# Side-chain replacements in a minibinder against glutathione-dependent formaldehyde-activating enzyme

Our target was glutathione-dependent formaldehyde-activating enzyme.

Target sequence: MSQEEEKERTSALADLSSSTTGSGRHWKGSCLCGKIRYRVKSLASTKMAHCHCTDCRKFHGSAFSTFGETTTLEWIDRDEARKHLQTYVATNGSKRQFCRNCGSSLTFASSNADPGYIEFALATLDEASDGSTVVEPDAHVFVDSKVPWLNIDNDGLPKHARGRA

Starting minibinder: SQLKKFKEFLKKKGEEMGEGEEEIDEKMEELLEKVFAGEMDEEDVEEVIKIAKKYGLEEDNEITKMFLNNVLMWANLYLSEEEFEELLKKQ

Structure prediction before any mutation:
Amino acid sequence: MSQEEEKERTSALADLSSSTTGSGRHWKGSCLCGKIRYRVKSLASTKMAHCHCTDCRKFHGSAFSTFGETTTLEWIDRDEARKHLQTYVATNGSKRQFCRNCGSSLTFASSNADPGYIEFALATLDEASDGSTVVEPDAHVFVDSKVPWLNIDNDGLPKHARGRA
Amino acid sequence: SQLKKFKEFLKKKGEEMGEGEEEIDEKMEELLEKVFAGEMDEEDVEEVIKIAKKYGLEEDNEITKMFLNNVLMWANLYLSEEEFEELLKKQ
């Protein structure tokens, strides 16, 4: 077998392997205590934002929360996730999930989210499938509700008073 | 209150379909409470699909989107996307 035929065969297998593992890159994350673990196969900068709304600040106990929106979130161990995942349902029907054992805030879904769409807390990511931890949110949203003691002007990102335009 | 809005929507939808039923029965009400409270179990998934088919629910308005999003969020705790699609084919 020639070296060129072996190289072509190897390249074709890499393509099939990438196809069978989805779109290629995937991300794994977990709660603080590790009992809840998840995988996300699709994530784009246009689906990641820093949210300054009051509900995010209160639920996370932080100046803001950074979320990624996806349709590909999968719990790695569903039995364990069911035991520890707790859901808070707000009066307006939005849903936030957290670990009842350690308190880590994990997901958000608005009351009018398209079916299958969920947002998850980017800060709970452990690593991408390629060993990278880099994620690049591309906007600040709901800055009308931003705390006054945090300066966000220097990061070069758009600042939307409410949701993205 | 989202559960209340959805129950009102179902009653109105049923009237438009000419069903003549006066109210949502107790079994359905219990199921809907589970869906909106996050207490659905694996067996409830099938019954929820039947409700969606009975009332012709589609993601064409805010109330039905809310219901379907709840269903999918809870089903994700039990089934992979492939397993859920297989279940839909059986209905």

However plausible they seem, the structures and binding effects here were all computed rather than measured.

## Tyr78Glu

Let's begin in the binder's fourth helix with Tyr78Glu. This mutant was predicted to bind more weakly than the starting design, our first reference. The tyrosine had rested against the target's Arg82, and with glutamate there was no reliable model of the complex. You might expect an acid to suit an arginine, but a nearby opposite charge was evidently not enough.

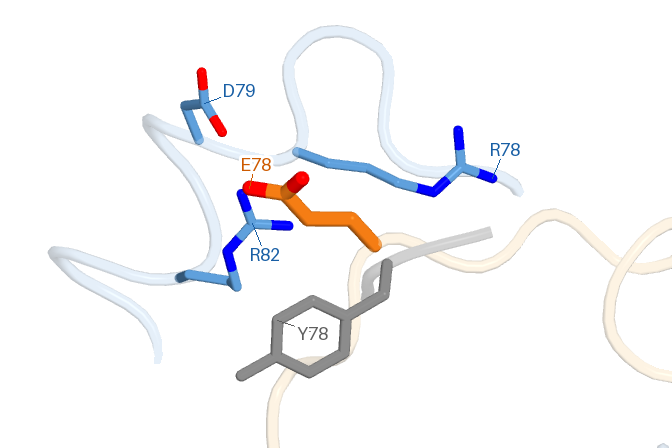
Tyr78Glu, laid onto the earlier pose, with the old side chain gray, the new one orange, and target residues Arg78, Asp79 and Arg82 blue. Dashes in these pictures mark polar contacts in a single prediction; the discussion ignores those that don't recur across predictions.

## Leu77Ala and Tyr78Glu

Pairing Leu77Ala with Tyr78Glu was also predicted to be harmful. In the reference, Leu77 lay against the target's Trp75, Arg82 and Leu85, and its backbone hydrogen-bonded to Arg82. Alanine would fill less of that space, but the mutant could not be placed with confidence, and Tyr78Glu alone might explain the loss.

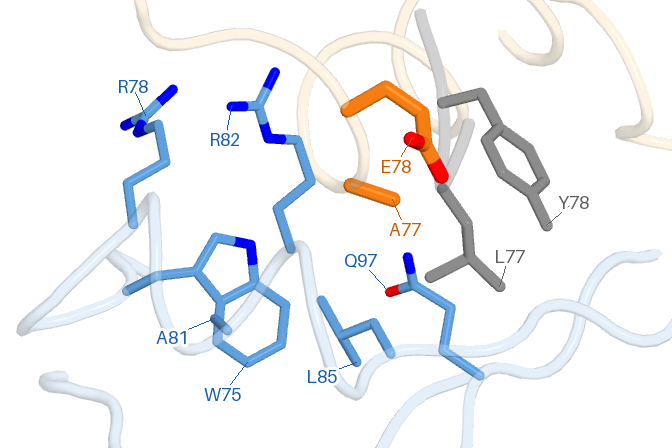
Leu77Ala and Tyr78Glu, with target residues including Trp75, Arg82 and Leu85.

## Phe36Met, Leu72Ile and Ser80Ala

A mutant combining Phe36Met, Leu72Ile and Ser80Ala was predicted to bind more weakly. Phe36, in the second helix, had grazed the target's Val89, while Ser80, in a loop, had brushed its Glu74 and Arg78. Leu72, in the fourth helix, had leaned on the target's Pro115. No trustworthy bound structure emerged to suggest which replacement mattered.

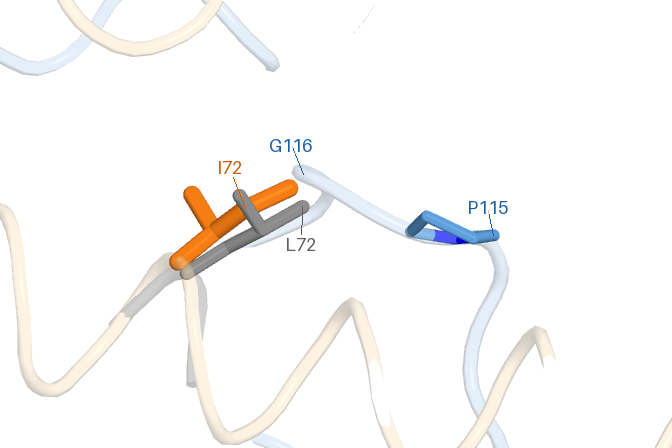
Leu72Ile in the triple mutant, beside target residues Pro115 and Gly116.

## Leu72Ile

What about Leu72Ile alone? It was predicted to be harmless, with no clear gain, so the reference stayed the same. Isoleucine kept the contact with the target's Pro115 and also reached Gly116. The triple mutant's loss therefore probably involved Phe36Met or Ser80Ala, alone or in combination with the rest.

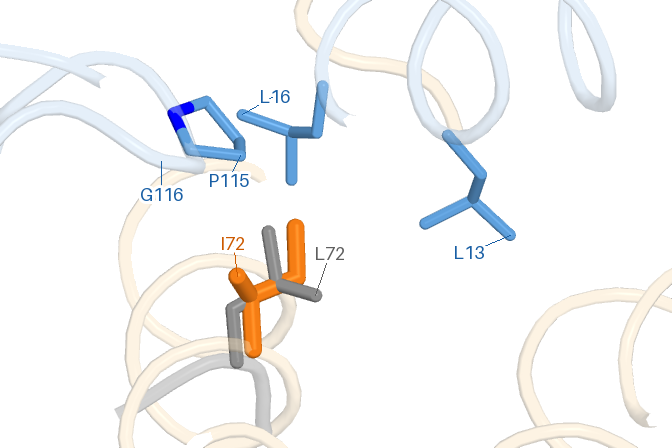
Leu72Ile near target residues Leu13, Leu16, Pro115 and Gly116, with the old binder laid onto the new pose.

## Asn70Arg

Asn70Arg, also in the fourth helix, was predicted to be harmful. Asparagine had made a hydrogen bond to Lys95, on a target strand. Arginine would bring a long, positive side chain close to that lysine, so repulsion or crowding was plausible, although the mutant's placement was too uncertain to show either.

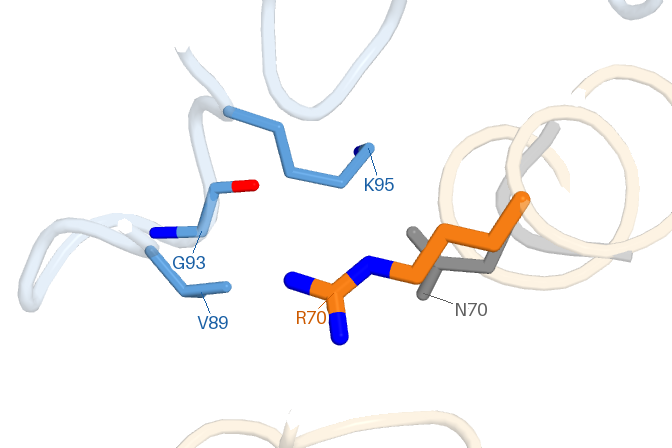
Asn70Arg, laid onto the earlier pose, with target residues Val89, Gly93 and Lys95.

## Glu15Lys, Glu59Pro and Tyr78Asn

With Glu15Lys, Glu59Pro and Tyr78Asn together, the binder was predicted to bind more tightly, and this mutant became the reference. Position 15, in the first helix, had no lasting target contact before or after. Pro59 sat against the target's Pro115, as glutamate had, and may have stiffened its own loop. Asn78 only skimmed the target's Arg78 and Arg82, so the tyrosine's packing seemed dispensable here.

Elsewhere, the binder's Asn69 gained a hydrogen bond to the target backbone at Gly116, and Leu77 reached the target's Ala81. The binder's Leu68 and Trp74 lost their respective partners, Pro115 and Thr87. No single replacement could be given the credit.

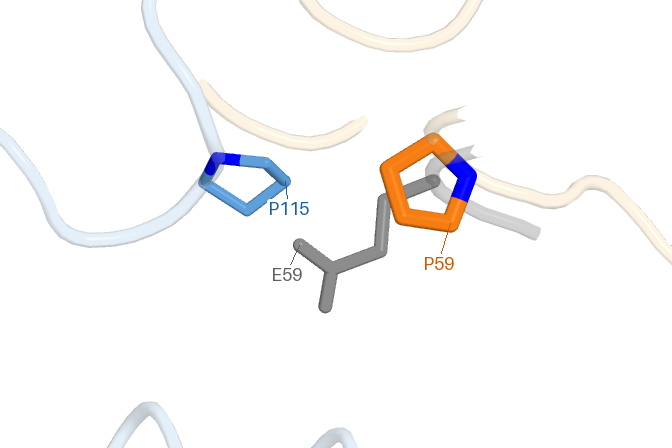
Glu59Pro beside target residue Pro115, with the old binder laid onto the new pose.

## Ala37Val

Ala37Val, in the second helix, was predicted to be helpful and was carried forward. Both side chains made only glancing contact with the target's Val89, so the local contacts did not explain the gain. Farther away, the binder's Lys53 met the target's Glu6, Leu68 regained Pro115, and the binder's Glu81 hydrogen-bonded to the target backbone at Ser19. Perhaps the bulkier valine subtly changed how the helices sat.

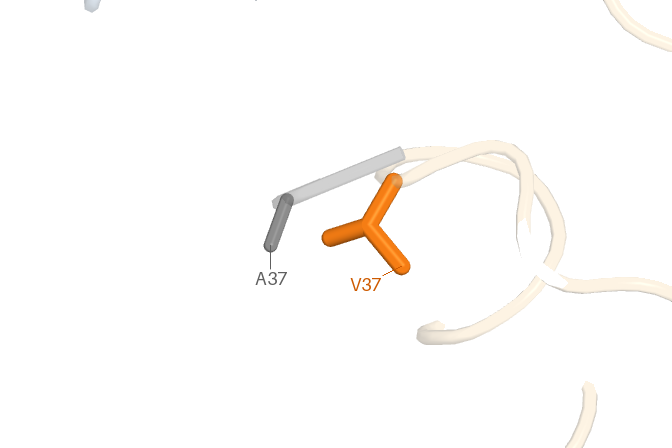
Ala37Val, with no target residue close enough to be drawn.

## Met66Glu and Leu77Tyr

Back in the fourth helix, the mutant carrying Met66Glu and Leu77Tyr was predicted to bind far more weakly than the updated reference. Met66 had lain against the target's Gly93 and Ser111, and Leu77 among its Trp75, Ala81, Arg82 and Leu85. A new charge or a bulky ring could have disturbed these sites, but there was no dependable complex to inspect.

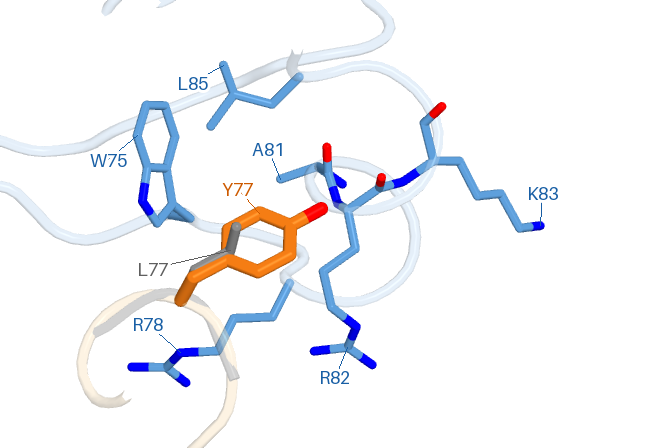
Leu77Tyr, laid onto the earlier pose, with target residues including Trp75, Ala81, Arg82 and Leu85.

## Met66Glu

On its own, Met66Glu was predicted to be harmful, though less so than the pair. Glutamate kept the contact with the target's Ser111 and formed a salt bridge to its Lys95, but no longer touched Gly93. The bond from the binder's Glu81 to Ser19 also disappeared. Notice that the salt bridge apparently did not repay these losses. The comparison also suggested that Leu77Tyr had added harm in the pair.

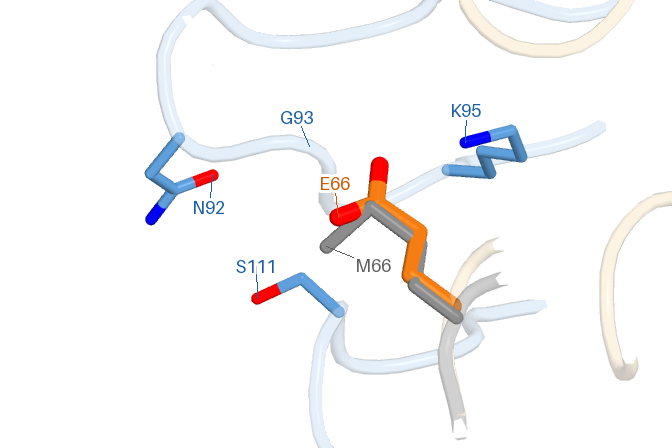
Met66Glu among target residues Asn92, Gly93, Lys95 and Ser111.

## Ile49Val and Tyr55Gln

In the third helix, Ile49Val with Tyr55Gln was predicted to be very harmful. Ile49 had only brushed the target's Thr10 and Leu13, and Tyr55 its Arg9, yet the mutant had no convincing bound position. Such light contacts did not explain so large a loss. The original side chains may have supported the binder's own fold.

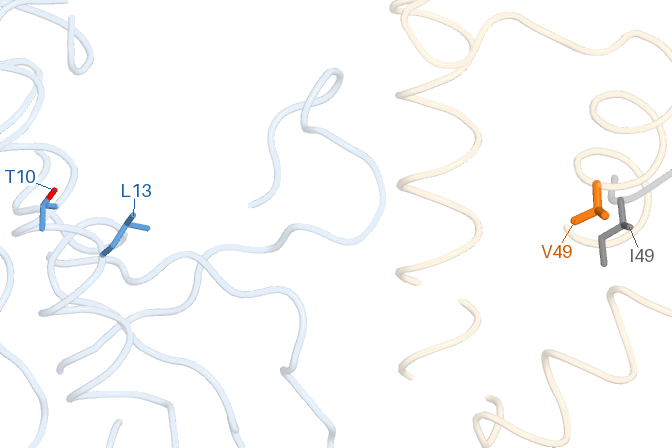
Ile49Val near target residues Thr10 and Leu13.

## Pro59Met

The loop mutant Pro59Met was predicted to bind much more weakly. Proline had rested on the target's Pro115, and with methionine the binder's placement became uncertain. A flexible side chain in place of the rigid ring may have loosened the loop. Remember, though, that glutamate had made the same contact earlier, so proline was not the only residue that could fit.

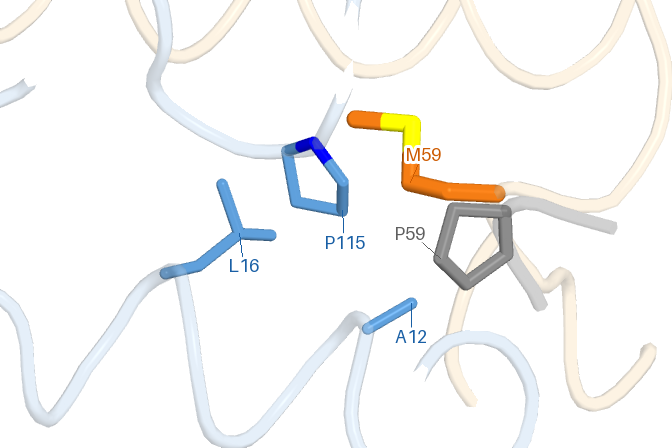
Pro59Met with target residues Ala12, Leu16 and Pro115.

## Phe84Val

Over in the fifth helix, Phe84Val was predicted to be severely harmful. The ring had pressed against the target's Ser17, and the mutant gave no reliable complex. Valine is shorter and less comfortable in a helix, so it may have cost both that contact and some internal packing.

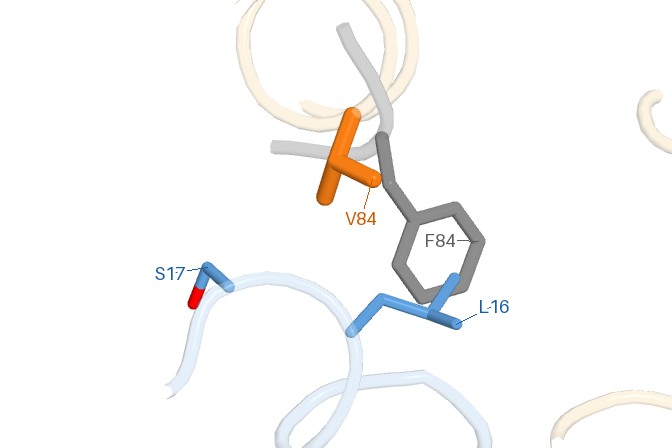
Phe84Val beside target residues Leu16 and Ser17.

## Met73Val and Leu77Gln

Now consider Met73Val with Leu77Gln, both in the fourth helix. This mutant was predicted to bind far more tightly and became the reference. Met73 had touched the target's Lys95 and Ala109, whereas valine settled against its Gly116 and Ile118. Gln77 gave up leucine's contacts with the target's Ala81, Arg82 and Leu85 but stayed against Trp75. It added a hydrogen bond between its backbone and that of Trp75, and another to the target's Gln97.

Meanwhile, the binder's Glu42 formed a salt bridge with Arg82, and its Asn69 and Asn76 bonded to the target backbone at Tyr117 and Thr71. The binder's Glu62, Lys65 and Val71 lost packing against the target's Asn112, Pro115 and Leu13, respectively. The helix seemed to have found a better fit along the target's strands, although neither replacement was tested alone.

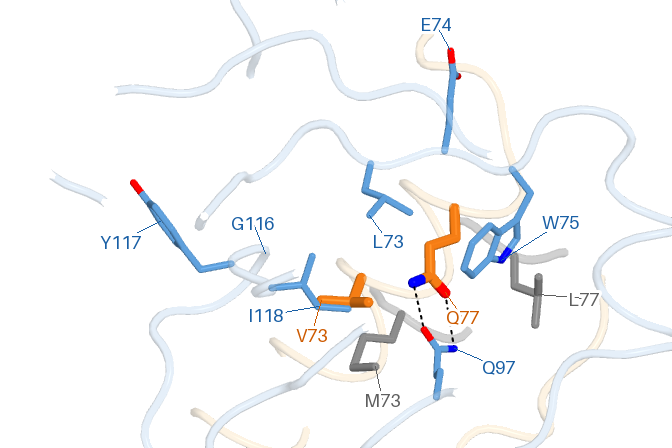
Met73Val and Leu77Gln, with target residues including Trp75, Gln97, Gly116 and Ile118.

## Ser80Leu

Ser80Leu, in the loop after that helix, was predicted to be harmful. Serine had grazed the target's Arg78, while leucine found no steady partner. New contacts from the binder's Glu42 to Arg78 and from its Val71 to Leu13 did not compensate. Possibly a hydrophobic side chain was poorly suited to this turn.

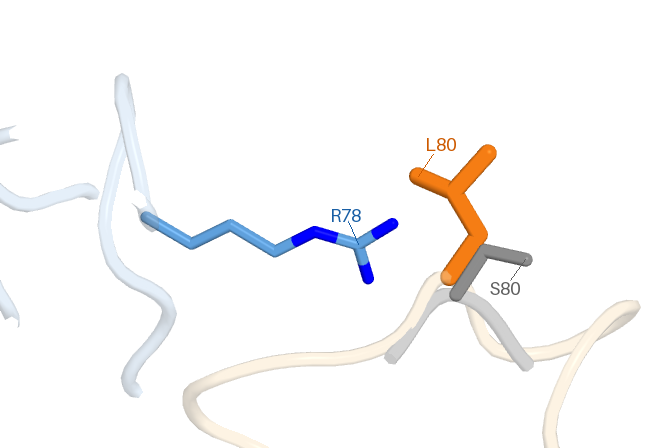
Ser80Leu near target residue Arg78.

## Leu72Arg

With Leu72Arg, the binder was predicted to bind far more weakly. In this reference, Leu72 nestled among the target's Leu13, Leu16, Ser17 and Pro115. The mutant could not be positioned reliably, but burying a charge in that largely nonpolar patch would probably be costly. That reading also fitted the earlier tolerance of isoleucine.

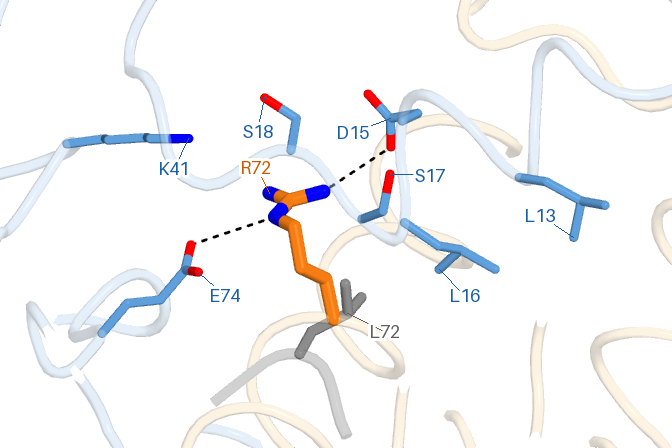
Leu72Arg with target residues including Leu13, Leu16 and Ser17.

## What this target wanted from a binder

The best design carried Glu15Lys, Ala37Val, Glu59Pro, Met73Val, Leu77Gln and Tyr78Asn, and was predicted to bind far more tightly than the start.

Its sequence: SQLKKFKEFLKKKGKEMGEGEEEIDEKMEELLEKVFVGEMDEEDVEEVIKIAKKYGLEPDNEITKMFLNNVLVWANQNLSEEEFEELLKKQ

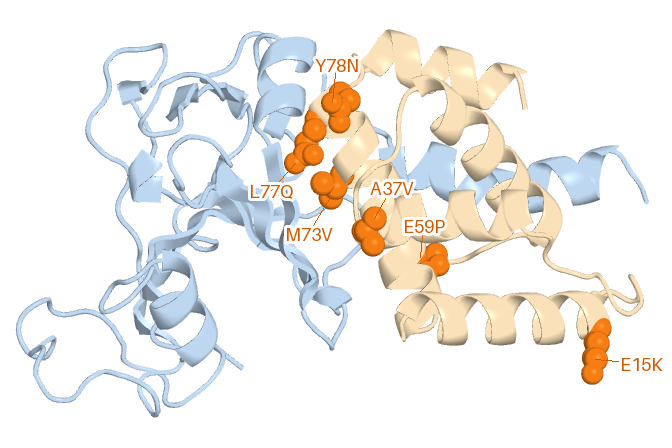
The final complex, with the target pale blue, the binder pale orange and the side chains that differ from the start as orange spheres.

So what should you take away? The predictions favored an interface carried by the binder's fourth helix. Its nonpolar Leu68 and Leu72 covered the target's Leu13 and Pro115, and Met66 lay against the target's Gly93 and Ser111. Pro59 and the aromatic Phe84 flanked this helix, and valine was preferred to alanine at binder position 37.

They also favored polar groups able to reach the target's backbone, as the binder's Asn69 and Asn76 did, and a compact Val73 paired with a hydrogen-bonding Gln77. The binder's Glu42, Lys65 and Glu83 met opposite charges on the target's Arg82, Asp114 and Arg78.

The predictions argued against glutamate at binder positions 66 and 78, arginine at 70 and 72, methionine at 59, leucine at 80 and valine at 84. They also disfavored trimming Ile49 and Tyr55 together, however lightly those residues touched the target.